Side-chain changes in a minibinder against a STAS/SEC14 domain-containing protein

Target, from a STAS/SEC14 domain-containing protein of Flavobacteriia: MINQLESKKENTLIYEFSEFITQYDIKKIEKDIEKVLKNRDKVNLMLYVHVEGENIASFVEEFRAGIKYWNKLNKIAYIGKKEKWARWVVIDNFFTKFKEKYFELDDIERAWKWLNE

Starting binder, 65 residues: LSAEEEEEIFRQMKEVYLEHYANREAIKEAHRSGEMSREEAEEAMAALRAKFKREMSRLILLLEQ

Backbone model:
């Protein structure tokens, strides 16, 4: 389930993720990306993640598999509780043109600064 | 925004996130224990999502000023 947050930054989309991701959630994100691409070449994503441990891996796999605009992404910041991510998520930018980083809540300022570099 | 103002906004974002997470866990436990019906838990979760969106969006918009 996705809950979009407000932002004035034209190249940035911000969501809360909870429980699991659906096809409706992916289609909504793609529609939001298409709107950004009317005026921008690339999109940044910031994701506040409220999912259980094993569901984190499932979320990353389904999110990556479902998004067809990979070449239009610039940076993805995941914000959550790091201990739930360490066992299940390996971020590999080798096969993508965009960058992904995971940030713990104590590092939320770093997430924001990194996204705006 | 001053550095102090930004730091305060980020501190509040962390508080909002942690409170939201704790409140979600409390609703799950209340349903598991039988204190809440499924319908009551679903309504409470929807209210939490609306609250999180409202509170976090306010902080994001302040940060982006």
């Amino acid at each position: 389930m996705i809950n979009q947050l407000e932002s004035k930054k034209e190249n940035t989309l911000i969501y809360e993720f909870s429980e699991f991701i659906t096809q409706y959630d992916i289609k909504k994100i793609e529609k939001d990306i298409e709107k950004v691409l009317k005026n921008r070449d690339k999109v940044n994503l910031m994701l506040y993640v409220h999912v259980e441990g094993e569901n984190i891996a499932s979320f990353v796999e389904e999110f990556r598999a479902g998004i067809k605009y990979w070449n239009k992404l610039n940076k993805i910041a995941y914000i959550g509780k790091k201990e739930k991510w360490a066992r299940w998520v390996v971020i590999d930018n080798f096969f993508t043109k965009f960058k992904e980083k995971y940030f713990e809540l104590d590092d939320i300022e770093r997430a924001w600064k990194w996204l705006n570099e | 925004l001053s550095a102090e103002e930004e730091e305060e906004i980020f501190r509040q974002m962390k508080e909002v996130y942690l409170e939201h997470y704790a409140n979600r866990e409390a609703i799950k436990e209340a349903h598991r224990s039988g204190e809440m019906s499924r319908e009551e838990a679903e309504e409470a979760m929807a209210a939490l999502r609306a609250k999180f969106k409202r509170e976090m969006s306010r902080l994001i918009l302040l940060l982006e000023q």

Two binder helices cover the site. Helix 1 runs from the target's helical Ile108 and Trp112, across strand residues Tyr48 and His50, to loops bearing Glu19, Glu52 and Lys81. Helix 2 follows the target's N-terminal segment through Lys9. All structures and shifts in binding described here are predictions rather than measurements. Each candidate is built on and compared with the baseline, the best design so far.

Judged against the starting baseline, p.Leu63Phe/p.Glu64Phe confers greatly diminished predicted binding. At the end of helix 2, Leu63 rests on target Trp112, and Glu64 hydrogen-bonds to target Ser7 and the Lys8 backbone. A phenylalanine side chain cannot make such bonds, but the candidate has no reliable placement from which to confirm a cause.

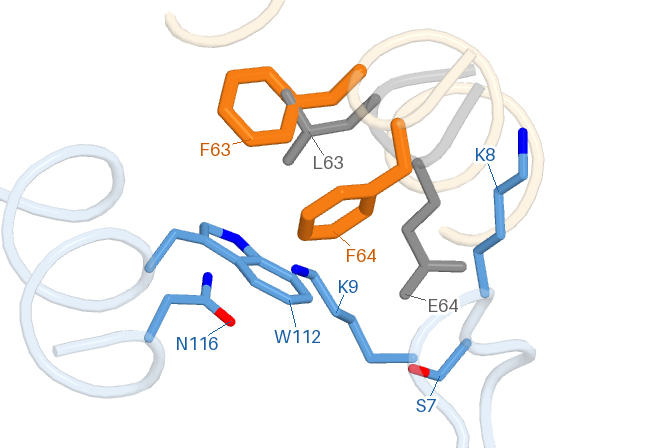
Close-up of p.Leu63Phe/p.Glu64Phe near target Ser7, Lys8 and Trp112, with old side chains gray, new ones orange and target residues blue. In every panel, a dashed line is a polar contact in that particular model; the discussion ignores those that don't recur across predictions.

For p.Met13Gln/p.Glu25Gln, the interface is predicted to bind better, and both changes enter the baseline. Binder residue 13 stays against target Ile108 and trades contact with Trp112 for a hydrogen bond to Tyr48. Binder Gln25 removes a negative charge beside target Glu52, plausibly relieving repulsion. Either change could account for the gain.

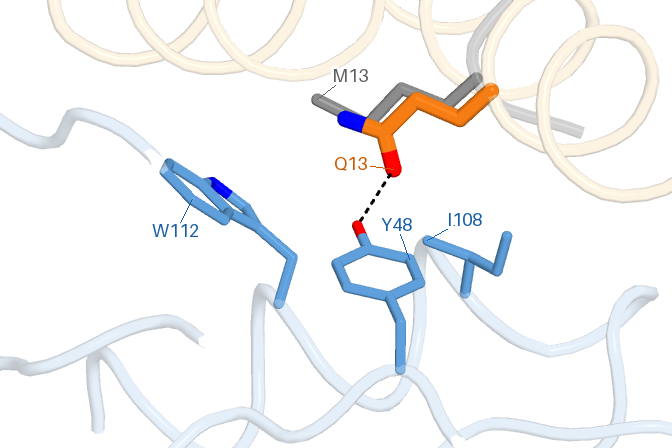
The p.Met13Gln change beside target Tyr48, Ile108 and Trp112.

The candidate p.Leu18Phe/p.Arg24Ser/p.Glu64Asn rates as a heavy loss for predicted binding. In the baseline, Leu18 touches target Leu105 and Arg24 pairs with target Glu19. Serine cannot keep that salt bridge, and the shorter Asn64 may not reach the target's Ser7 loop, though the new contacts are unresolved.

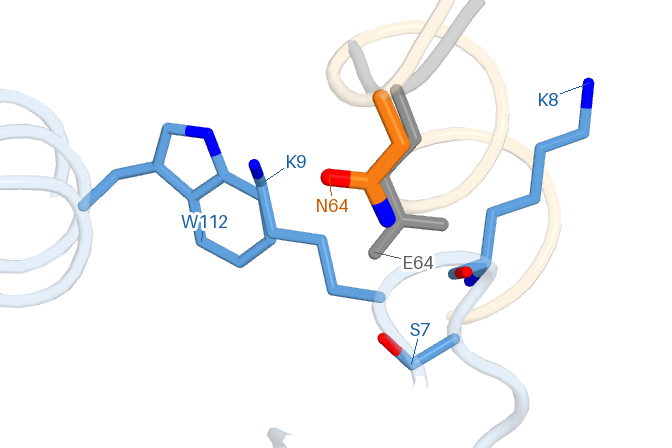
The p.Glu64Asn change beside target Ser7, Lys8 and Lys9.

The binder bearing p.Gln13Met/p.Tyr21Asp/p.Phe52Tyr is expected to hold the target better than the baseline, and replaces it. Restored Met13 regains target Trp112. Where Tyr21 simply leans on target Lys81, Asp21 adds a salt bridge to it and a hydrogen bond to target His50. Binder Tyr52 also bonds to that histidine, while giving up target Leu5 and Tyr48. Better polar pairing may explain the gain, although no change is isolated.

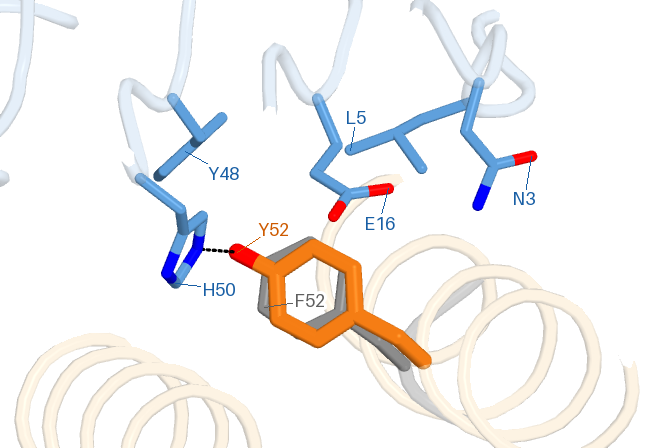
The p.Phe52Tyr change among target Leu5, Glu16, Tyr48 and His50.

With p.His20Asn/p.Asp21Ser/p.Ser57Val, the modelled association seems to deteriorate. Binder residue 20 switches its hydrogen bond from target Glu16 to His50, Ser21 loses the salt bridge to target Lys81, and Val57 lacks the hydroxyl that bonds to the target's Glu6 backbone. The thinner polar network is a likely cause.

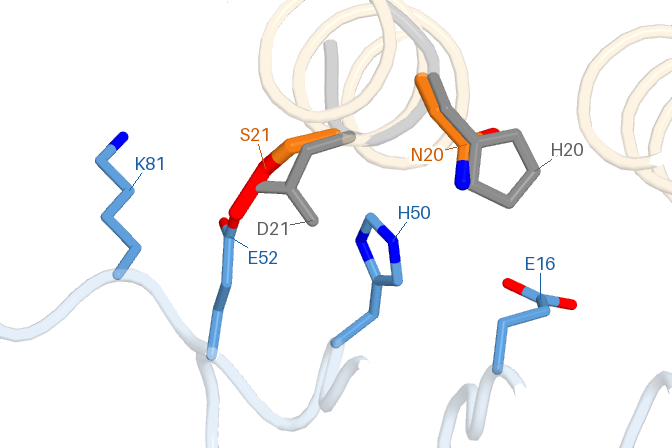
The p.His20Asn/p.Asp21Ser changes near target Glu16, His50 and Lys81.

Relative to the baseline, p.Tyr17Met/p.Ile60Glu/p.Leu63Val confers much weaker predicted binding. Binder Tyr17 bonds to the target's Val49 backbone and lies among His50, Gly80, Lys81 and Leu105. Binder Ile60 covers target Leu5, Ile14 and Trp112, a nonpolar patch that should disfavor glutamate. No dependable bound arrangement emerges to separate these effects.

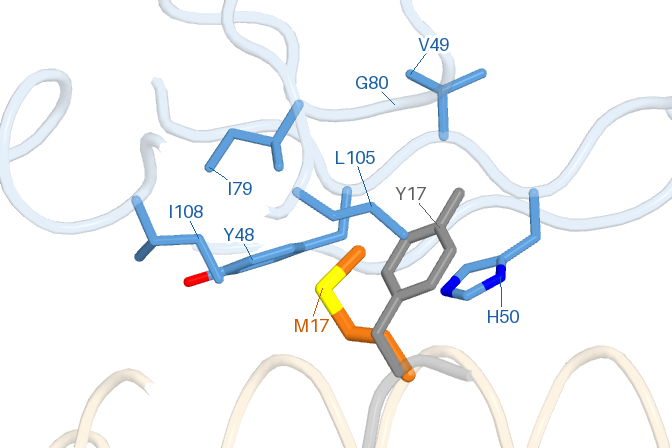
The p.Tyr17Met change among target Val49, His50, Gly80 and Leu105.

For p.Phe10Leu/p.Met56Leu/p.Ile60Leu, the interface is computed to bind far worse. Baseline Phe10 and Ile60 both meet target Trp112, while Met56 lies on target Leu5 and Tyr48. All three positions stay hydrophobic, which suggests that shape matters, but the leucines cannot be placed with confidence.

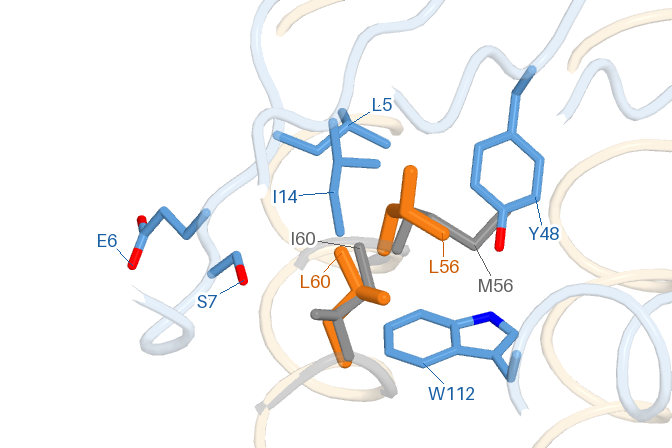
The p.Met56Leu/p.Ile60Leu changes, laid onto the earlier design's pose, near target Leu5, Ile14, Tyr48 and Trp112.

The candidate p.Tyr17Glu/p.Lys28Ala/p.Glu64Lys counts as a major setback for predicted binding. It replaces the ring beside target His50 with an acid, removes a salt bridge to target Glu19, and puts a positive charge near target Lys8 and Lys9. Each could hurt, and the resulting geometry is uncertain.

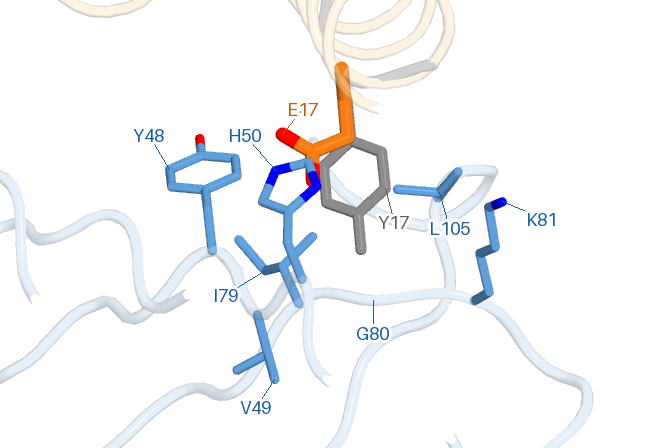
The p.Tyr17Glu change, laid onto the earlier design's pose, near target Val49, His50 and Leu105.

The binder bearing p.Lys14Asn/p.Arg49Leu is predicted to adhere far less well than the baseline. Binder Lys14 lies along target Leu105 and pairs with Asp106, while binder Arg49 meets target Asn3. Short, neutral asparagine cannot form the salt bridge, a possible cause that remains unchecked without a credible model of the complex.

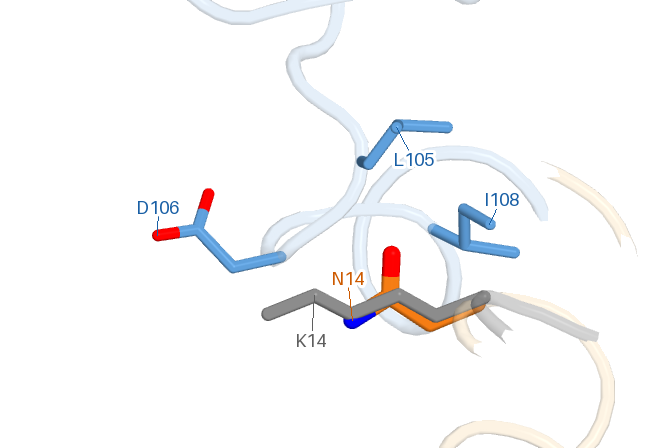
The p.Lys14Asn change beside target Leu105, Asp106 and Ile108.

With p.Tyr17Phe/p.Leu18Ala/p.Glu64Asp, the computed association appears to weaken. Phe17 keeps much of the ring packing but loses the hydrogen bond to target Val49. Ala18 no longer reaches target Leu105, and Asp64 keeps the bond to target Lys8 but not to Ser7. Salt bridges to target Asp106 and Lys81 also lapse, so the cost may be widely shared.

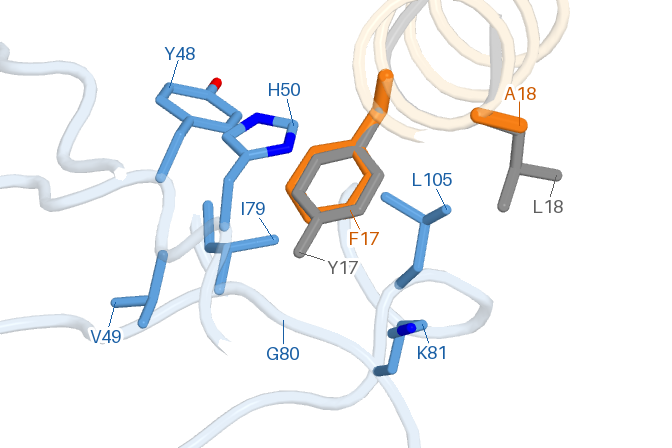
The p.Tyr17Phe/p.Leu18Ala changes near target Val49, His50 and Leu105.

Against the baseline, p.Arg24His/p.Gln25Arg/p.Glu64Tyr confers sharply reduced predicted binding. His24 keeps a hydrogen bond to target Glu19 in place of a salt bridge. Arg25 pairs with target Glu52 but approaches the like-charged Lys81. Binder Tyr64 reaches target Trp112 while forfeiting the bonds to Ser7 and Lys8, perhaps a poor exchange.

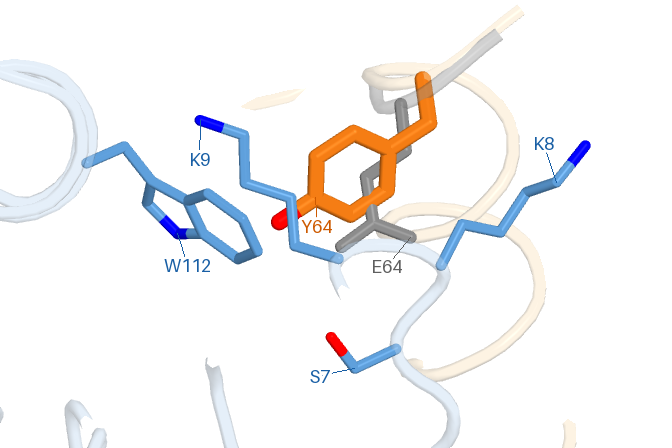
The p.Glu64Tyr change beside target Ser7, Lys8, Lys9 and Trp112.

For p.Phe10Val/p.Lys53Glu, the interface is expected to bind worse. The smaller Val10 keeps target Ile108 and Glu109 but loses Trp112. Binder Glu53 still touches target Leu5 but drops the lysine's hydrogen bond to the Gln4 backbone, presumably because a carboxylate cannot act as donor.

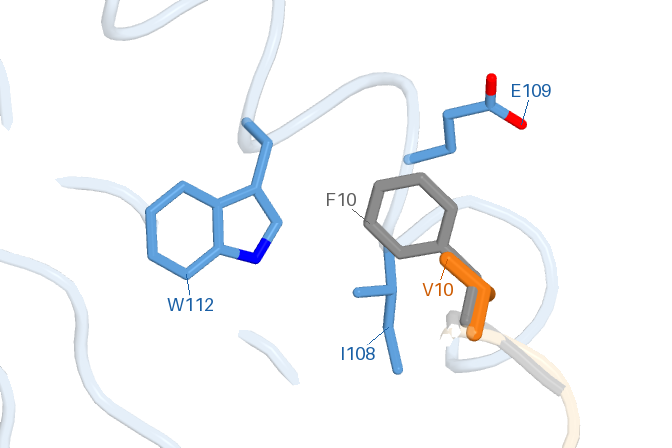
The p.Phe10Val change beside target Ile108, Glu109 and Trp112.

The candidate p.Met13Gln/p.Glu43Gln/p.Tyr52Phe rates as roughly neutral for predicted binding and is not kept. Gln13 again exchanges target Trp112 for Tyr48, and binder Phe52 trades the hydrogen bond to target His50 for packing against Leu5 and Tyr48. These exchanges may balance. Binder residue 43 has no lasting contact in either form.

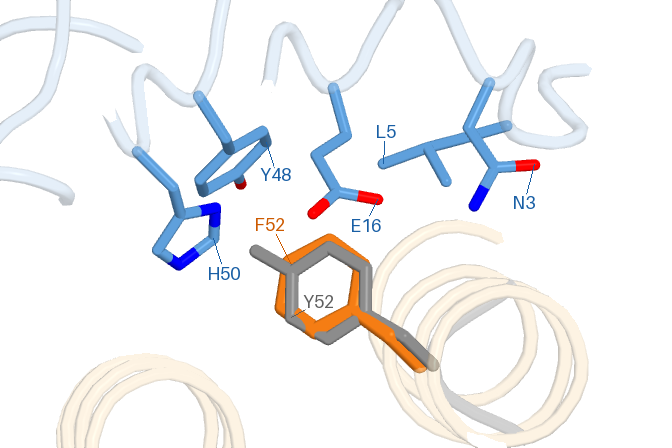
The p.Tyr52Phe change among target Leu5, Glu16, Tyr48 and His50.

The binder bearing p.Ile60Leu/p.Leu61Gln/p.Leu63Phe is modelled as holding the target far less well than the baseline. Leu60 retains target Leu5 and Ile14 but loses Ser7 and Trp112. Binder Gln61 leaves target Ser7 and bonds to Glu6, while binder Phe63 stays on target Trp112. A poorer fit at the end of helix 2 may be responsible.

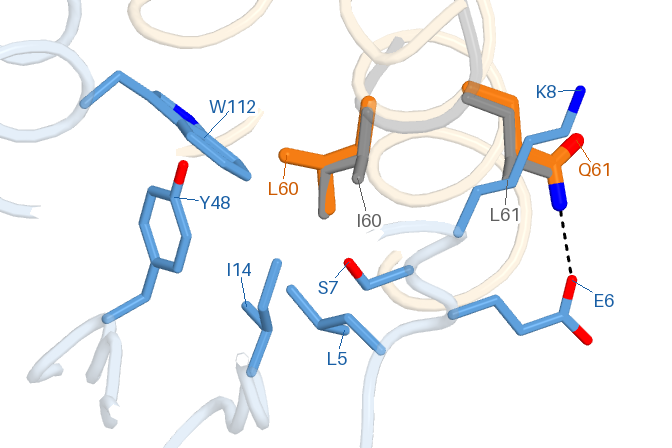
The p.Ile60Leu/p.Leu61Gln changes near target Leu5, Glu6, Ser7 and Trp112.

With p.Ile60Leu/p.Leu61Phe/p.Glu64His, the predicted association seems to decline. Here Leu60 keeps target Trp112, and His64 bonds to the target backbone at Lys9 instead of Lys8. All three positions lose target Ser7, which again suggests that the fit against this loop matters.

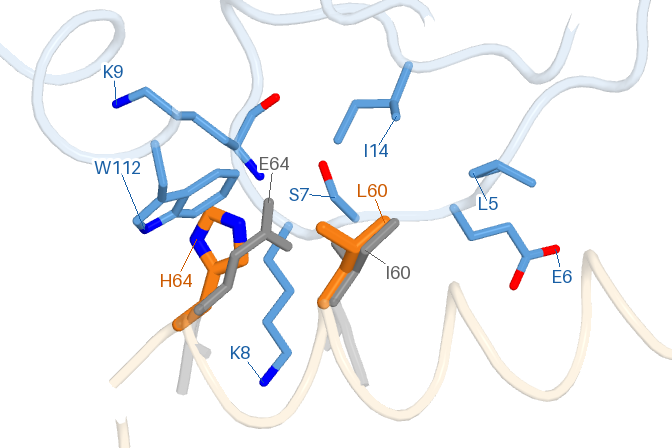
The p.Ile60Leu/p.Glu64His changes near target Ser7, Lys8, Lys9 and Trp112.

Compared with the baseline, p.Phe10Ala/p.Lys28Arg confers essentially no change in predicted binding and is not adopted. Ala10 loses target Trp112, while Arg28 keeps the salt bridge to target Glu19 and adds one to Glu52. Either the ring is dispensable or the arginine compensates for it.

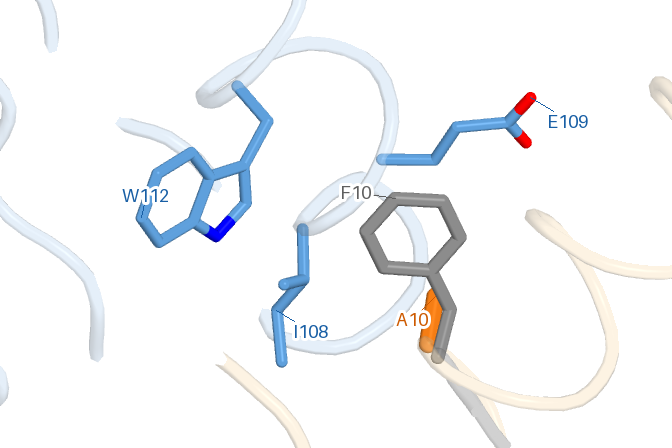
The p.Phe10Ala change beside target Ile108, Glu109 and Trp112.

For p.Phe10Tyr/p.Lys28His, the interface is computed to bind about as well, and the baseline stands. Tyr10 preserves the ring's contacts with target Ile108, Glu109 and Trp112. Binder His28 replaces the salt bridge to target Glu19 with a hydrogen bond, apparently at little cost.

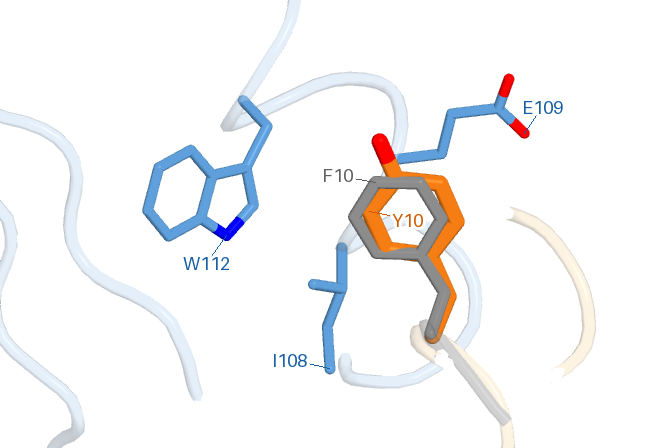
The p.Phe10Tyr change beside target Ile108, Glu109 and Trp112.

The best design carries p.Tyr21Asp/p.Glu25Gln/p.Phe52Tyr, has a confidently modelled interface, and is predicted to bind far better than the start: LSAEEEEEIFRQMKEVYLEHDANRQAIKEAHRSGEMSREEAEEAMAALRAKYKREMSRLILLLEQ

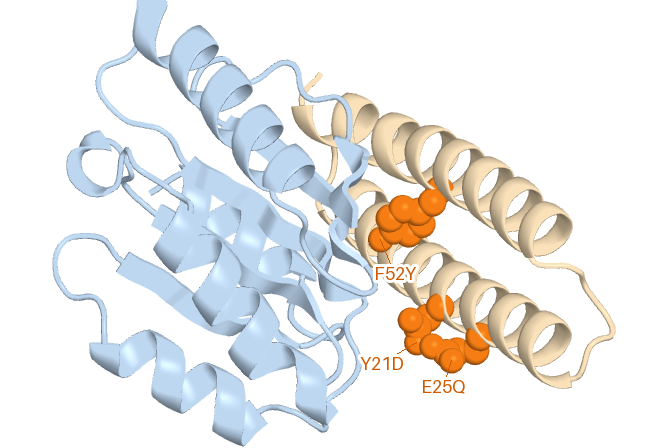
The whole final complex, with the target pale blue, the binder pale orange and side chains that differ from the start as orange spheres.

The predictions favor a closely fitted nonpolar surface with matched polar partners, although every change comes in a group and individual roles are inferred. On helix 1, they favor Tyr17, with its ring against target His50 and its hydroxyl at the Val49 backbone. Around it they favor complementary charge: binder Lys14 for target Asp106, Asp21 for target Lys81, Arg24 for target Glu19, and neutral Gln25 beside target Glu52. On helix 2, they favor Met56, Ile60 and Leu63 over the target's patch of Leu5, Ile14, Tyr48 and Trp112, with binder Lys53, Ser57 and Glu64 hydrogen-bonding along the target's N-terminal segment.

Binder positions 10, 13, 28 and 52 appear more tolerant. The predictions argue against removing the salt bridges at binder positions 14, 21 and 24, and against replacing Tyr17, Ile60, Leu63 or Glu64, where every candidate fares worse, even with a chemically similar side chain.